# Fitting an antibody to a helical LTXXQ motif protein

The target was an LTXXQ motif family protein from Bacteroidota, or possibly one domain of it. The site was mostly helical and rich in lysines, with scattered hydrophobic side chains and a short loop.

Target sequence: MTFTNVSAQAKKLKDTTPEQRAKMQTEWMTTKLALNTSQIQKVSALNLQYAQKNEPIIQSSENKLSKFKKLKALQKEKSNALSQILDAAQYQKYQEIKDQMIQTLKEKRK

Starting antibody Fv: VH: QVQLVQSGAEVKKPGASVKVSCKASGYTFTSHDIHWVRQAPGQGLEWMGYIHPGMGVTKYNEKFRGKATMTSDTSASTAYMELSSLRSDDTAVYYCAREAETSDAFAYWGQGTTVTVSS VL: DIVMTQSPSTLSASVGDRVTITCKASQDILYNLAWYQQKPGKAPKLLISDANTLESGVPSRFSGSGSGTEFTLTISSLQPDDFATYFCQQYFLYPRTFGQGTKLEIK

A model of the two together, with the target as the first chain:
Amino acid sequence: MTFTNVSAQAKKLKDTTPEQRAKMQTEWMTTKLALNTSQIQKVSALNLQYAQKNEPIIQSSENKLSKFKKLKALQKEKSNALSQILDAAQYQKYQEIKDQMIQTLKEKRK
Amino acid sequence: QVQLVQSGAEVKKPGASVKVSCKASGYTFTSHDIHWVRQAPGQGLEWMGYIHPGMGVTKYNEKFRGKATMTSDTSASTAYMELSSLRSDDTAVYYCAREAETSDAFAYWGQGTTVTVSS
Amino acid sequence: DIVMTQSPSTLSASVGDRVTITCKASQDILYNLAWYQQKPGKAPKLLISDANTLESGVPSRFSGSGSGTEFTLTISSLQPDDFATYFCQQYFLYPRTFGQGTKLEIK
Repeated sequence: MTFTNVSAQAKKLKDTTPEQRAKMQTEWMTTKLALNTSQIQKVSALNLQYAQKNEPIIQSSENKLSKFKKLKALQKEKSNALSQILDAAQYQKYQEIKDQMIQTLKEKRK
Repeated sequence: QVQLVQSGAEVKKPGASVKVSCKASGYTFTSHDIHWVRQAPGQGLEWMGYIHPGMGVTKYNEKFRGKATMTSDTSASTAYMELSSLRSDDTAVYYCAREAETSDAFAYWGQGTTVTVSS
Repeated sequence: DIVMTQSPSTLSASVGDRVTITCKASQDILYNLAWYQQKPGKAPKLLISDANTLESGVPSRFSGSGSGTEFTLTISSLQPDDFATYFCQQYFLYPRTFGQGTKLEIK
């Protein structure tokens, strides 16, 4: 999958299933956070649960900003639940990845 | 039903330490950060840092690194903030706060703890 | 650190007036902004989250608008209970930062 394919796939988020999105996110988290087998099972279930909650928002006719706010709210709930699954080092790393993304956006918005 | 109840007012001399408590109820204590915010007399609000009680992870405003120490006791559903080497300009009301369920805004606040540092 | 600047610092108004308080961020914070009301001796109370989302139990005369770097809090018809100090606060980046406050006074 190239950058062009990632961009096109982002525009076609409505064409993916919740199961597909959850699987992709679980694979990403497994690699980035070095999840163990028990954690993979729990994270996989959580990712599917929230992908399913996100689905009606993704498929809705709402404007982009409204969708973004609702998806962000669900992401916050999910992040709080992740604190029950991840250990301290993994949680720290998860937060660092988020901070790095925000810092990159900050630098580009000047 | 989320409730944050703080310890009572403290009067301290310069050089002393103080430990403020924040007892939480009405939610899963280990699932949410507890933030600390100070307000000097007649002044605005200043974010000091947070602790995640389940993980013990802390983040400090750099201004308060070395001055404030944030801890928690999960069995008591209580967060603590200790201020060391108190000076007169540490005189303030200290609040604990918790984020909303769906945003990073502070939806829940303790009643505040007044710390007065005087000779 | 993101600097939040409120204007005016003090606002005198009468019951029934429409009042507007502004908050400017030193950089783009998208819609990551809250408005709080604080009365003397009391903790702040959250009024608005995500720039324009009214919190449960907050009267509908309160509204928020803006995004990016410029935000407003509006009270459409001022009531006696609304005389207080108002703070904006950004939560786009750490450290979280507040505006210096706007004191809304009778007259």

All structures and binding outcomes here were computed, not measured. H: and L: mark the antibody's heavy and light chains, target residues have no prefix, and numbering runs sequentially along each chain. Each design was built from and compared with the parent, meaning the best design so far.

## The heavy-chain loops and the light-chain edge

H:S31Q/H:A100W/L:L93Y was predicted to weaken binding. In the parent, H:S31 hydrogen-bonded to Q84, while H:A100 and L:L93 only grazed K76 and K106, respectively. The new complex could not be modelled reliably, leaving the cause unclear.

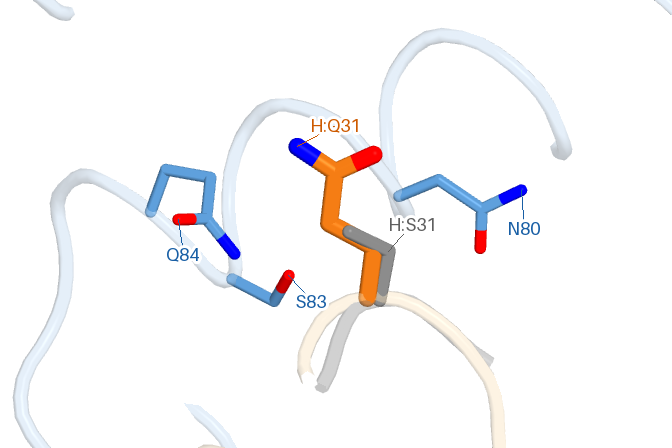
H:S31Q near N80, S83 and Q84, with the old side chain in gray, the new one in orange and target residues in blue. Throughout, dashed lines are the polar contacts of just the one model drawn; the text follows the consensus of the predictions, so the two can differ.

H:S31N/H:T102P/H:S103N ranked worse. It altered the Q84 partner, the threonine resting on A73 and a serine near K76. Proline may have distorted CDR-H3, but there was no dependable structure to check.

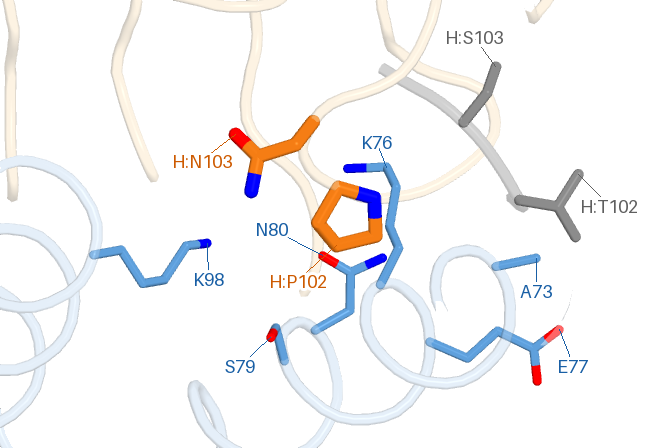
H:S103N and H:T102P laid onto the parent's pose, near A73, K76, E77 and N80.

H:S31V/H:D104N/L:D50Y was computed to be unfavorable, and its placement was uncertain. Valine could not replace the serine's hydrogen bond to Q84, and asparagine lacked the charge for a salt bridge with K76. An acid beside K69 disappeared too.

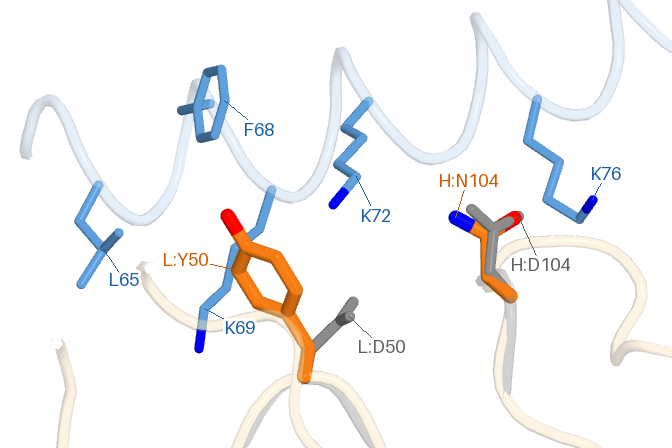
L:D50Y and H:D104N laid onto the parent's pose, near F68, K69, K72 and K76.

H:V57L/L:Y31W/L:N52Y was predicted to be harmless but no real improvement, so the parent stayed. The leucine reached Y91 and Q92, the tryptophan shifted from K69 and K72 toward K64, and the tyrosine traded a K69 hydrogen bond for contact with L65. Added packing may have offset lost polar contacts.

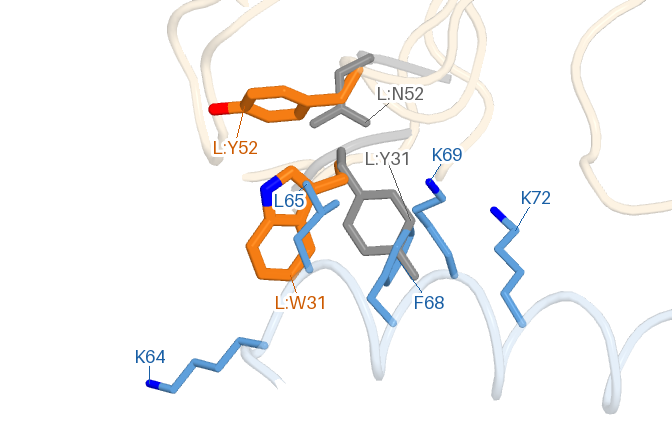
L:Y31W and L:N52Y with K64, L65, F68, K69 and K72.

With H:H52N/H:T102P/L:N52D, the antibody was less likely to bind, by the model. The original residues had met S83, A73 and K69, respectively, but their replacements could not be placed with confidence.

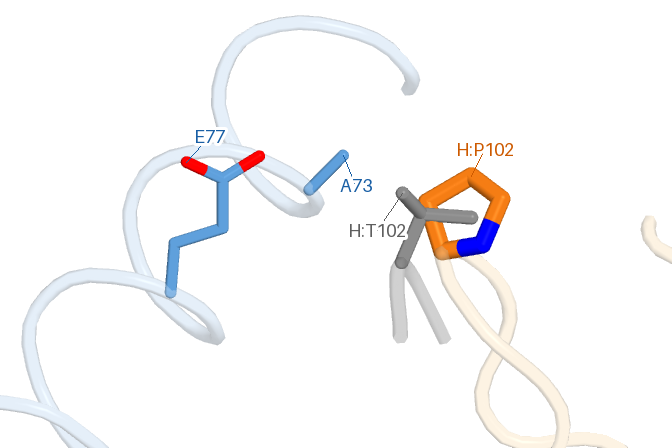
H:T102P beside A73 and E77.

H:S31G/H:T102Y ranked worse and gave no trustworthy pose. Glycine removed the hydroxyl that had bonded to Q84, and tyrosine may have fitted poorly against A73.

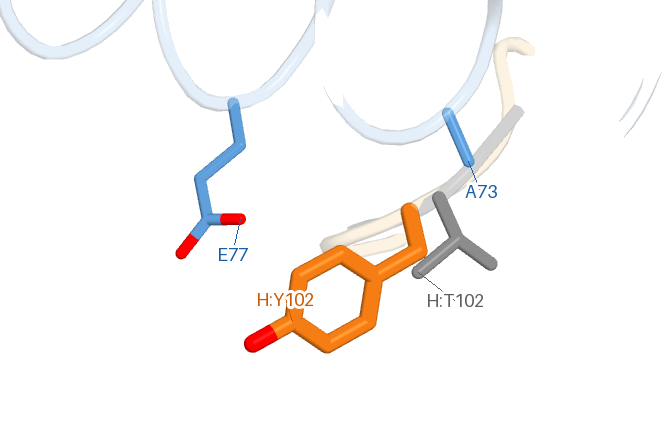
H:T102Y beside A73 and E77.

H:S31T/H:T102L/H:D104L was predicted to be harmful. Its geometry was unresolved, though leucine could not have kept the H:D104 salt bridge to K76. The changes facing Q84 and A73 may also have contributed.

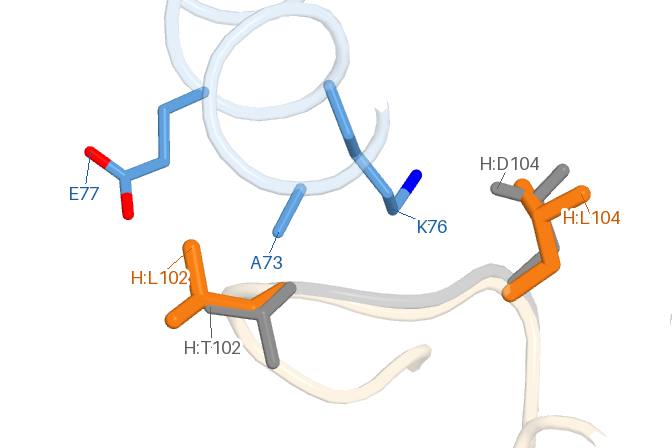
H:T102L and H:D104L laid onto the parent's pose, near A73, K76 and E77.

## The turn after S83 and the contacts at K69

H:M55K/H:S103N ranked far better and became the parent. Methionine had simply lain against S83, D87, A88 and Y91. Lysine kept most of that packing and added hydrogen bonds to the backbone of S83 and L86, plausibly because its amine suited the carbonyls exposed at the helix's end. H:N103 also gained a backbone hydrogen bond with K76, so neither substitution could take sole credit.

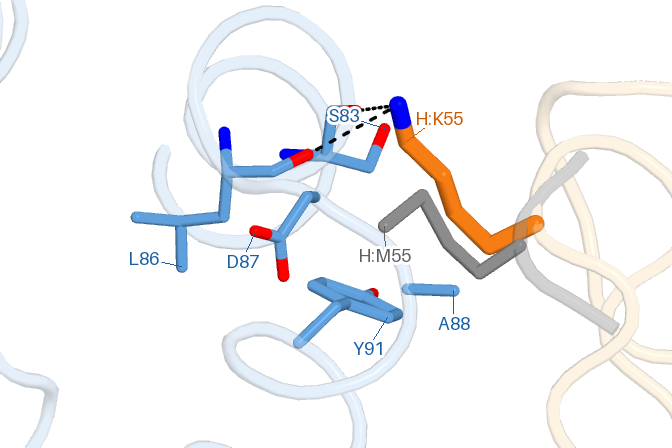
H:M55K with S83, L86, D87, A88 and Y91.

L:N52D/L:T53S was predicted to weaken binding. Both original residues had hydrogen-bonded to K69. The aspartate formed a salt bridge there, but the serine hardly reached it, and L:L30 and L:N32 lost their packing against F68. The new charge pair apparently did not cover those losses.

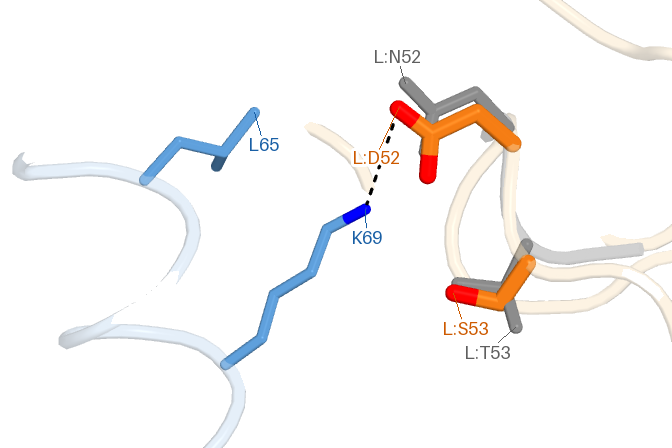
L:N52D and L:T53S beside L65 and K69.

H:K55T/H:E101D/H:T102P was computed to be strongly unfavorable. No reliable pose emerged, but threonine was probably too short for the lysine's backbone bonds. The two CDR-H3 changes, near K76 and A73, could have added to the cost.

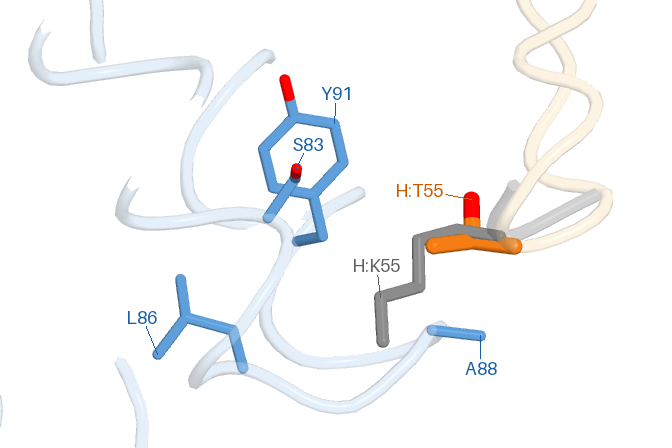
H:K55T laid onto the parent's pose, near S83, L86, A88 and Y91.

## CDR-L3, CDR-H2 and the target's C-terminal stretch

L:Y91H/L:F92L/L:Y94T was predicted to strengthen binding and was carried forward. Two tyrosines that had scarcely met the target gave way to smaller polar residues, with L:H91 hydrogen-bonding to K72 and L:T94 to D99. The leucine kept the I102 contact and added K106, while L:D50 gained a salt bridge with K72.

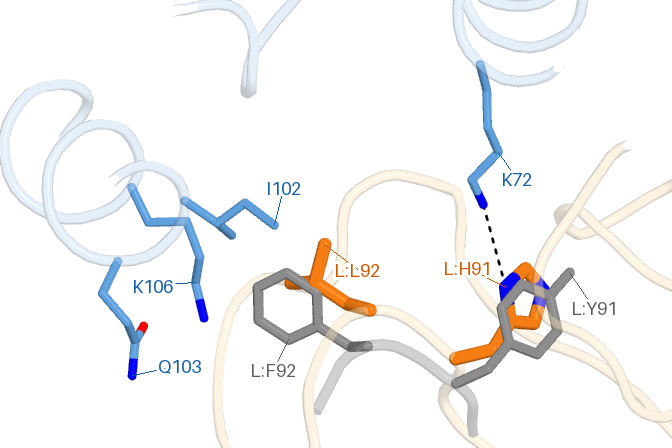
L:F92L and L:Y91H with K72, I102, Q103 and K106.

H:K55M/H:N103S/L:T94Y, which restored three starting residues, ranked far worse. Methionine covered the turn broadly but made neither backbone hydrogen bond. The H:N103 contact with K72 vanished, and D99 lost both its L:T94 hydrogen bond and a salt bridge with H:K59. Packing seemed a poor replacement for these polar links.

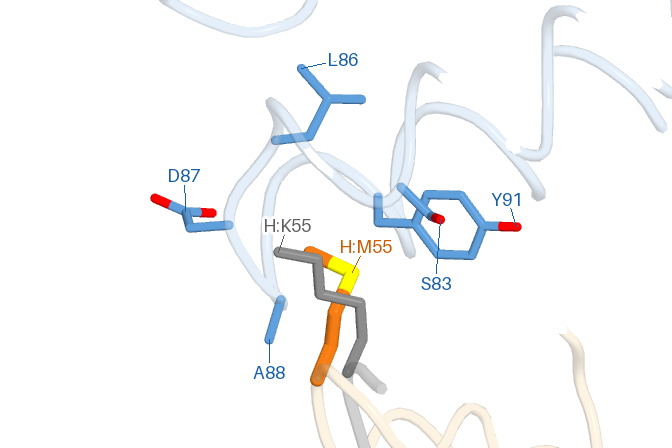
H:K55M with S83, L86, D87, A88 and Y91.

H:S31H/H:V57I/L:D28L made binding less likely, by the model. Histidine reached Q84 and isoleucine added contact with Y91, but leucine replaced the R109 salt bridge with simple packing. That loss, along with lost contacts at K72 and F68, may have outweighed the gains.

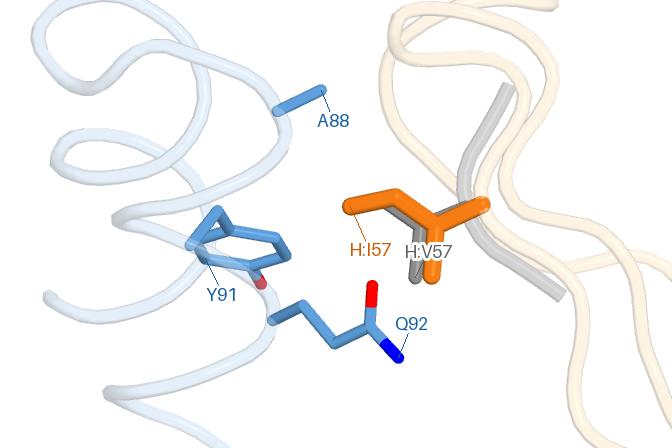
H:V57I beside A88, Y91 and Q92.

H:K55T/L:H91N/L:L92F was predicted to be very harmful. Threonine touched A88 and Y91 without bonding to the backbone, and asparagine gave up the K72 hydrogen bond. Phenylalanine still met I102 and K106, making the missing polar contacts the likelier explanation.

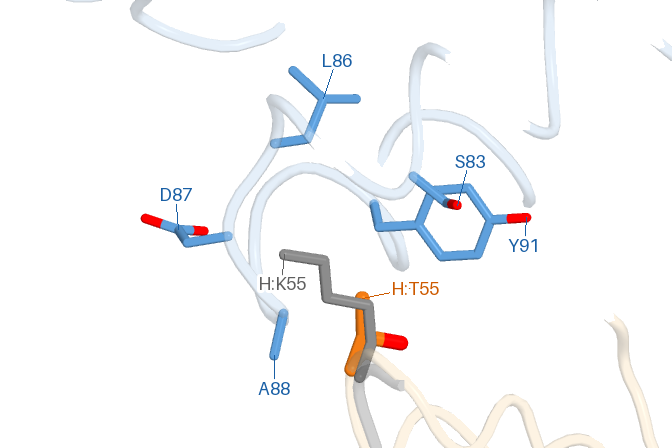
H:K55T with S83, L86, D87, A88 and Y91.

## Around K69, K72 and N80

H:T102R/L:Q27N/L:D50Y ranked far worse. Arginine stayed against A73, but the shorter amide at L:27 lost its hydrogen bond to K106. Tyrosine spread over F68, K69 and K72 in place of the aspartate's salt bridge, and L:N32 and L:N52 lost their hydrogen bonds to those lysines. The ring may have crowded this polar network.

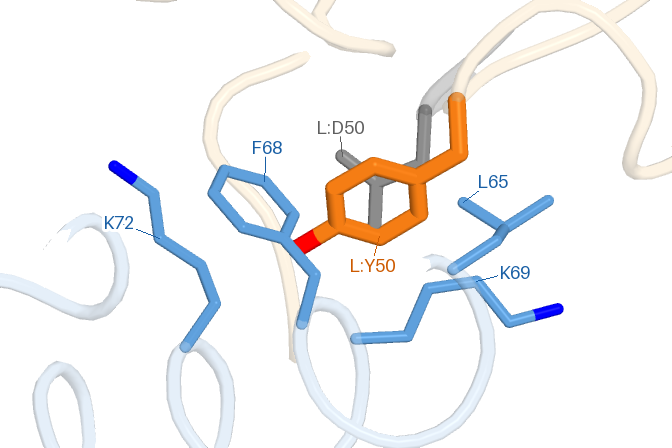
L:D50Y with L65, F68, K69 and K72.

H:S31N/L:N32D/L:A51V was computed to be favorable and became the parent. L:D32 turned a hydrogen bond with K72 into a salt bridge and lay against F68, although H:N103 and L:H91 lost their K72 contacts. H:N31 settled against N80, while L:V51 had no consistent target partner. Another acid at K72 was a plausible source of the gain, but was never tested alone.

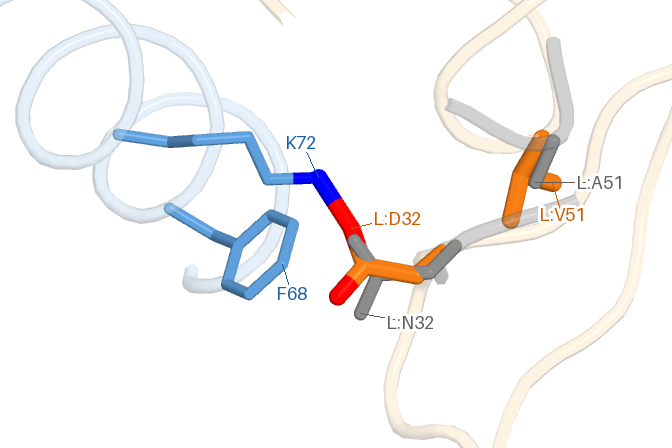
L:N32D and L:A51V, shown with F68 and K72.

H:N31Y/H:K55W/L:T53W was predicted to weaken binding sharply. The tyrosine met Q84 instead of N80. H:W55 kept a backbone hydrogen bond to S83 but lost the one to L86, and L:W53 lost the bond to K69. Bulky rings appeared ill suited to these polar roles.

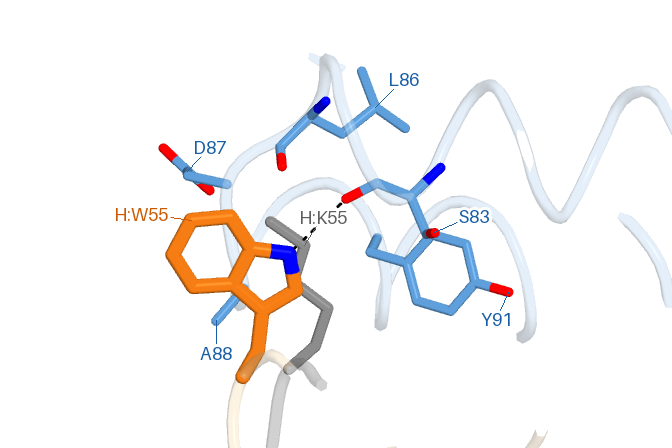
H:K55W with S83, L86, D87, A88 and Y91.

## The whole interface

The best design combined H:S31N/H:M55K/H:S103N with L:N32D/L:A51V/L:Y91H/L:F92L/L:Y94T. It ranked far better than the start, and its interface was predicted with confidence.

Its sequence: VH: QVQLVQSGAEVKKPGASVKVSCKASGYTFTNHDIHWVRQAPGQGLEWMGYIHPGKGVTKYNEKFRGKATMTSDTSASTAYMELSSLRSDDTAVYYCAREAETNDAFAYWGQGTTVTVSS VL: DIVMTQSPSTLSASVGDRVTITCKASQDILYDLAWYQQKPGKAPKLLISDVNTLESGVPSRFSGSGSGTEFTLTISSLQPDDFATYFCQQHLLTPRTFGQGTKLEIK

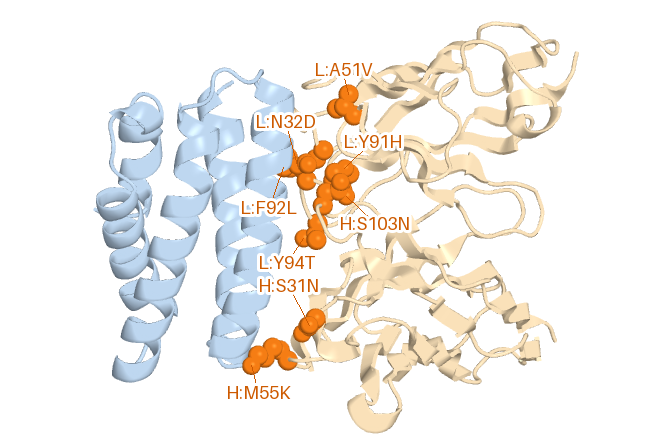
The final complex, with the target in pale blue, the antibody in pale orange and side chains changed from the start as orange spheres.

The predictions favored acids facing the target's basic residues: L:D32 and L:D50 at K72, H:E99 and H:D104 at K76, and L:D28 at R109. At H:55 they favored lysine, long enough to lie along the turn and able to bond to the backbone of both S83 and L86. Every design that replaced it ranked far worse.

Elsewhere, the preferred interface used neutral hydrogen-bonding groups, with L:N52 and L:T53 at K69, L:Q27 at K106, and L:T94 joining the positively charged H:K59 at D99. Packing came from L:L30 and L:Y31 around F68, L:L92 and L:L93 at I102, H:V57 at A88, and the small H:T102 at A73.

Because substitutions always came in groups, these preferences remain inferences. Taken together, the predictions argued against removing paired acids, putting proline or larger residues at H:102, and trading hydrogen bonds or salt bridges for hydrophobic bulk, especially at H:55 and L:50.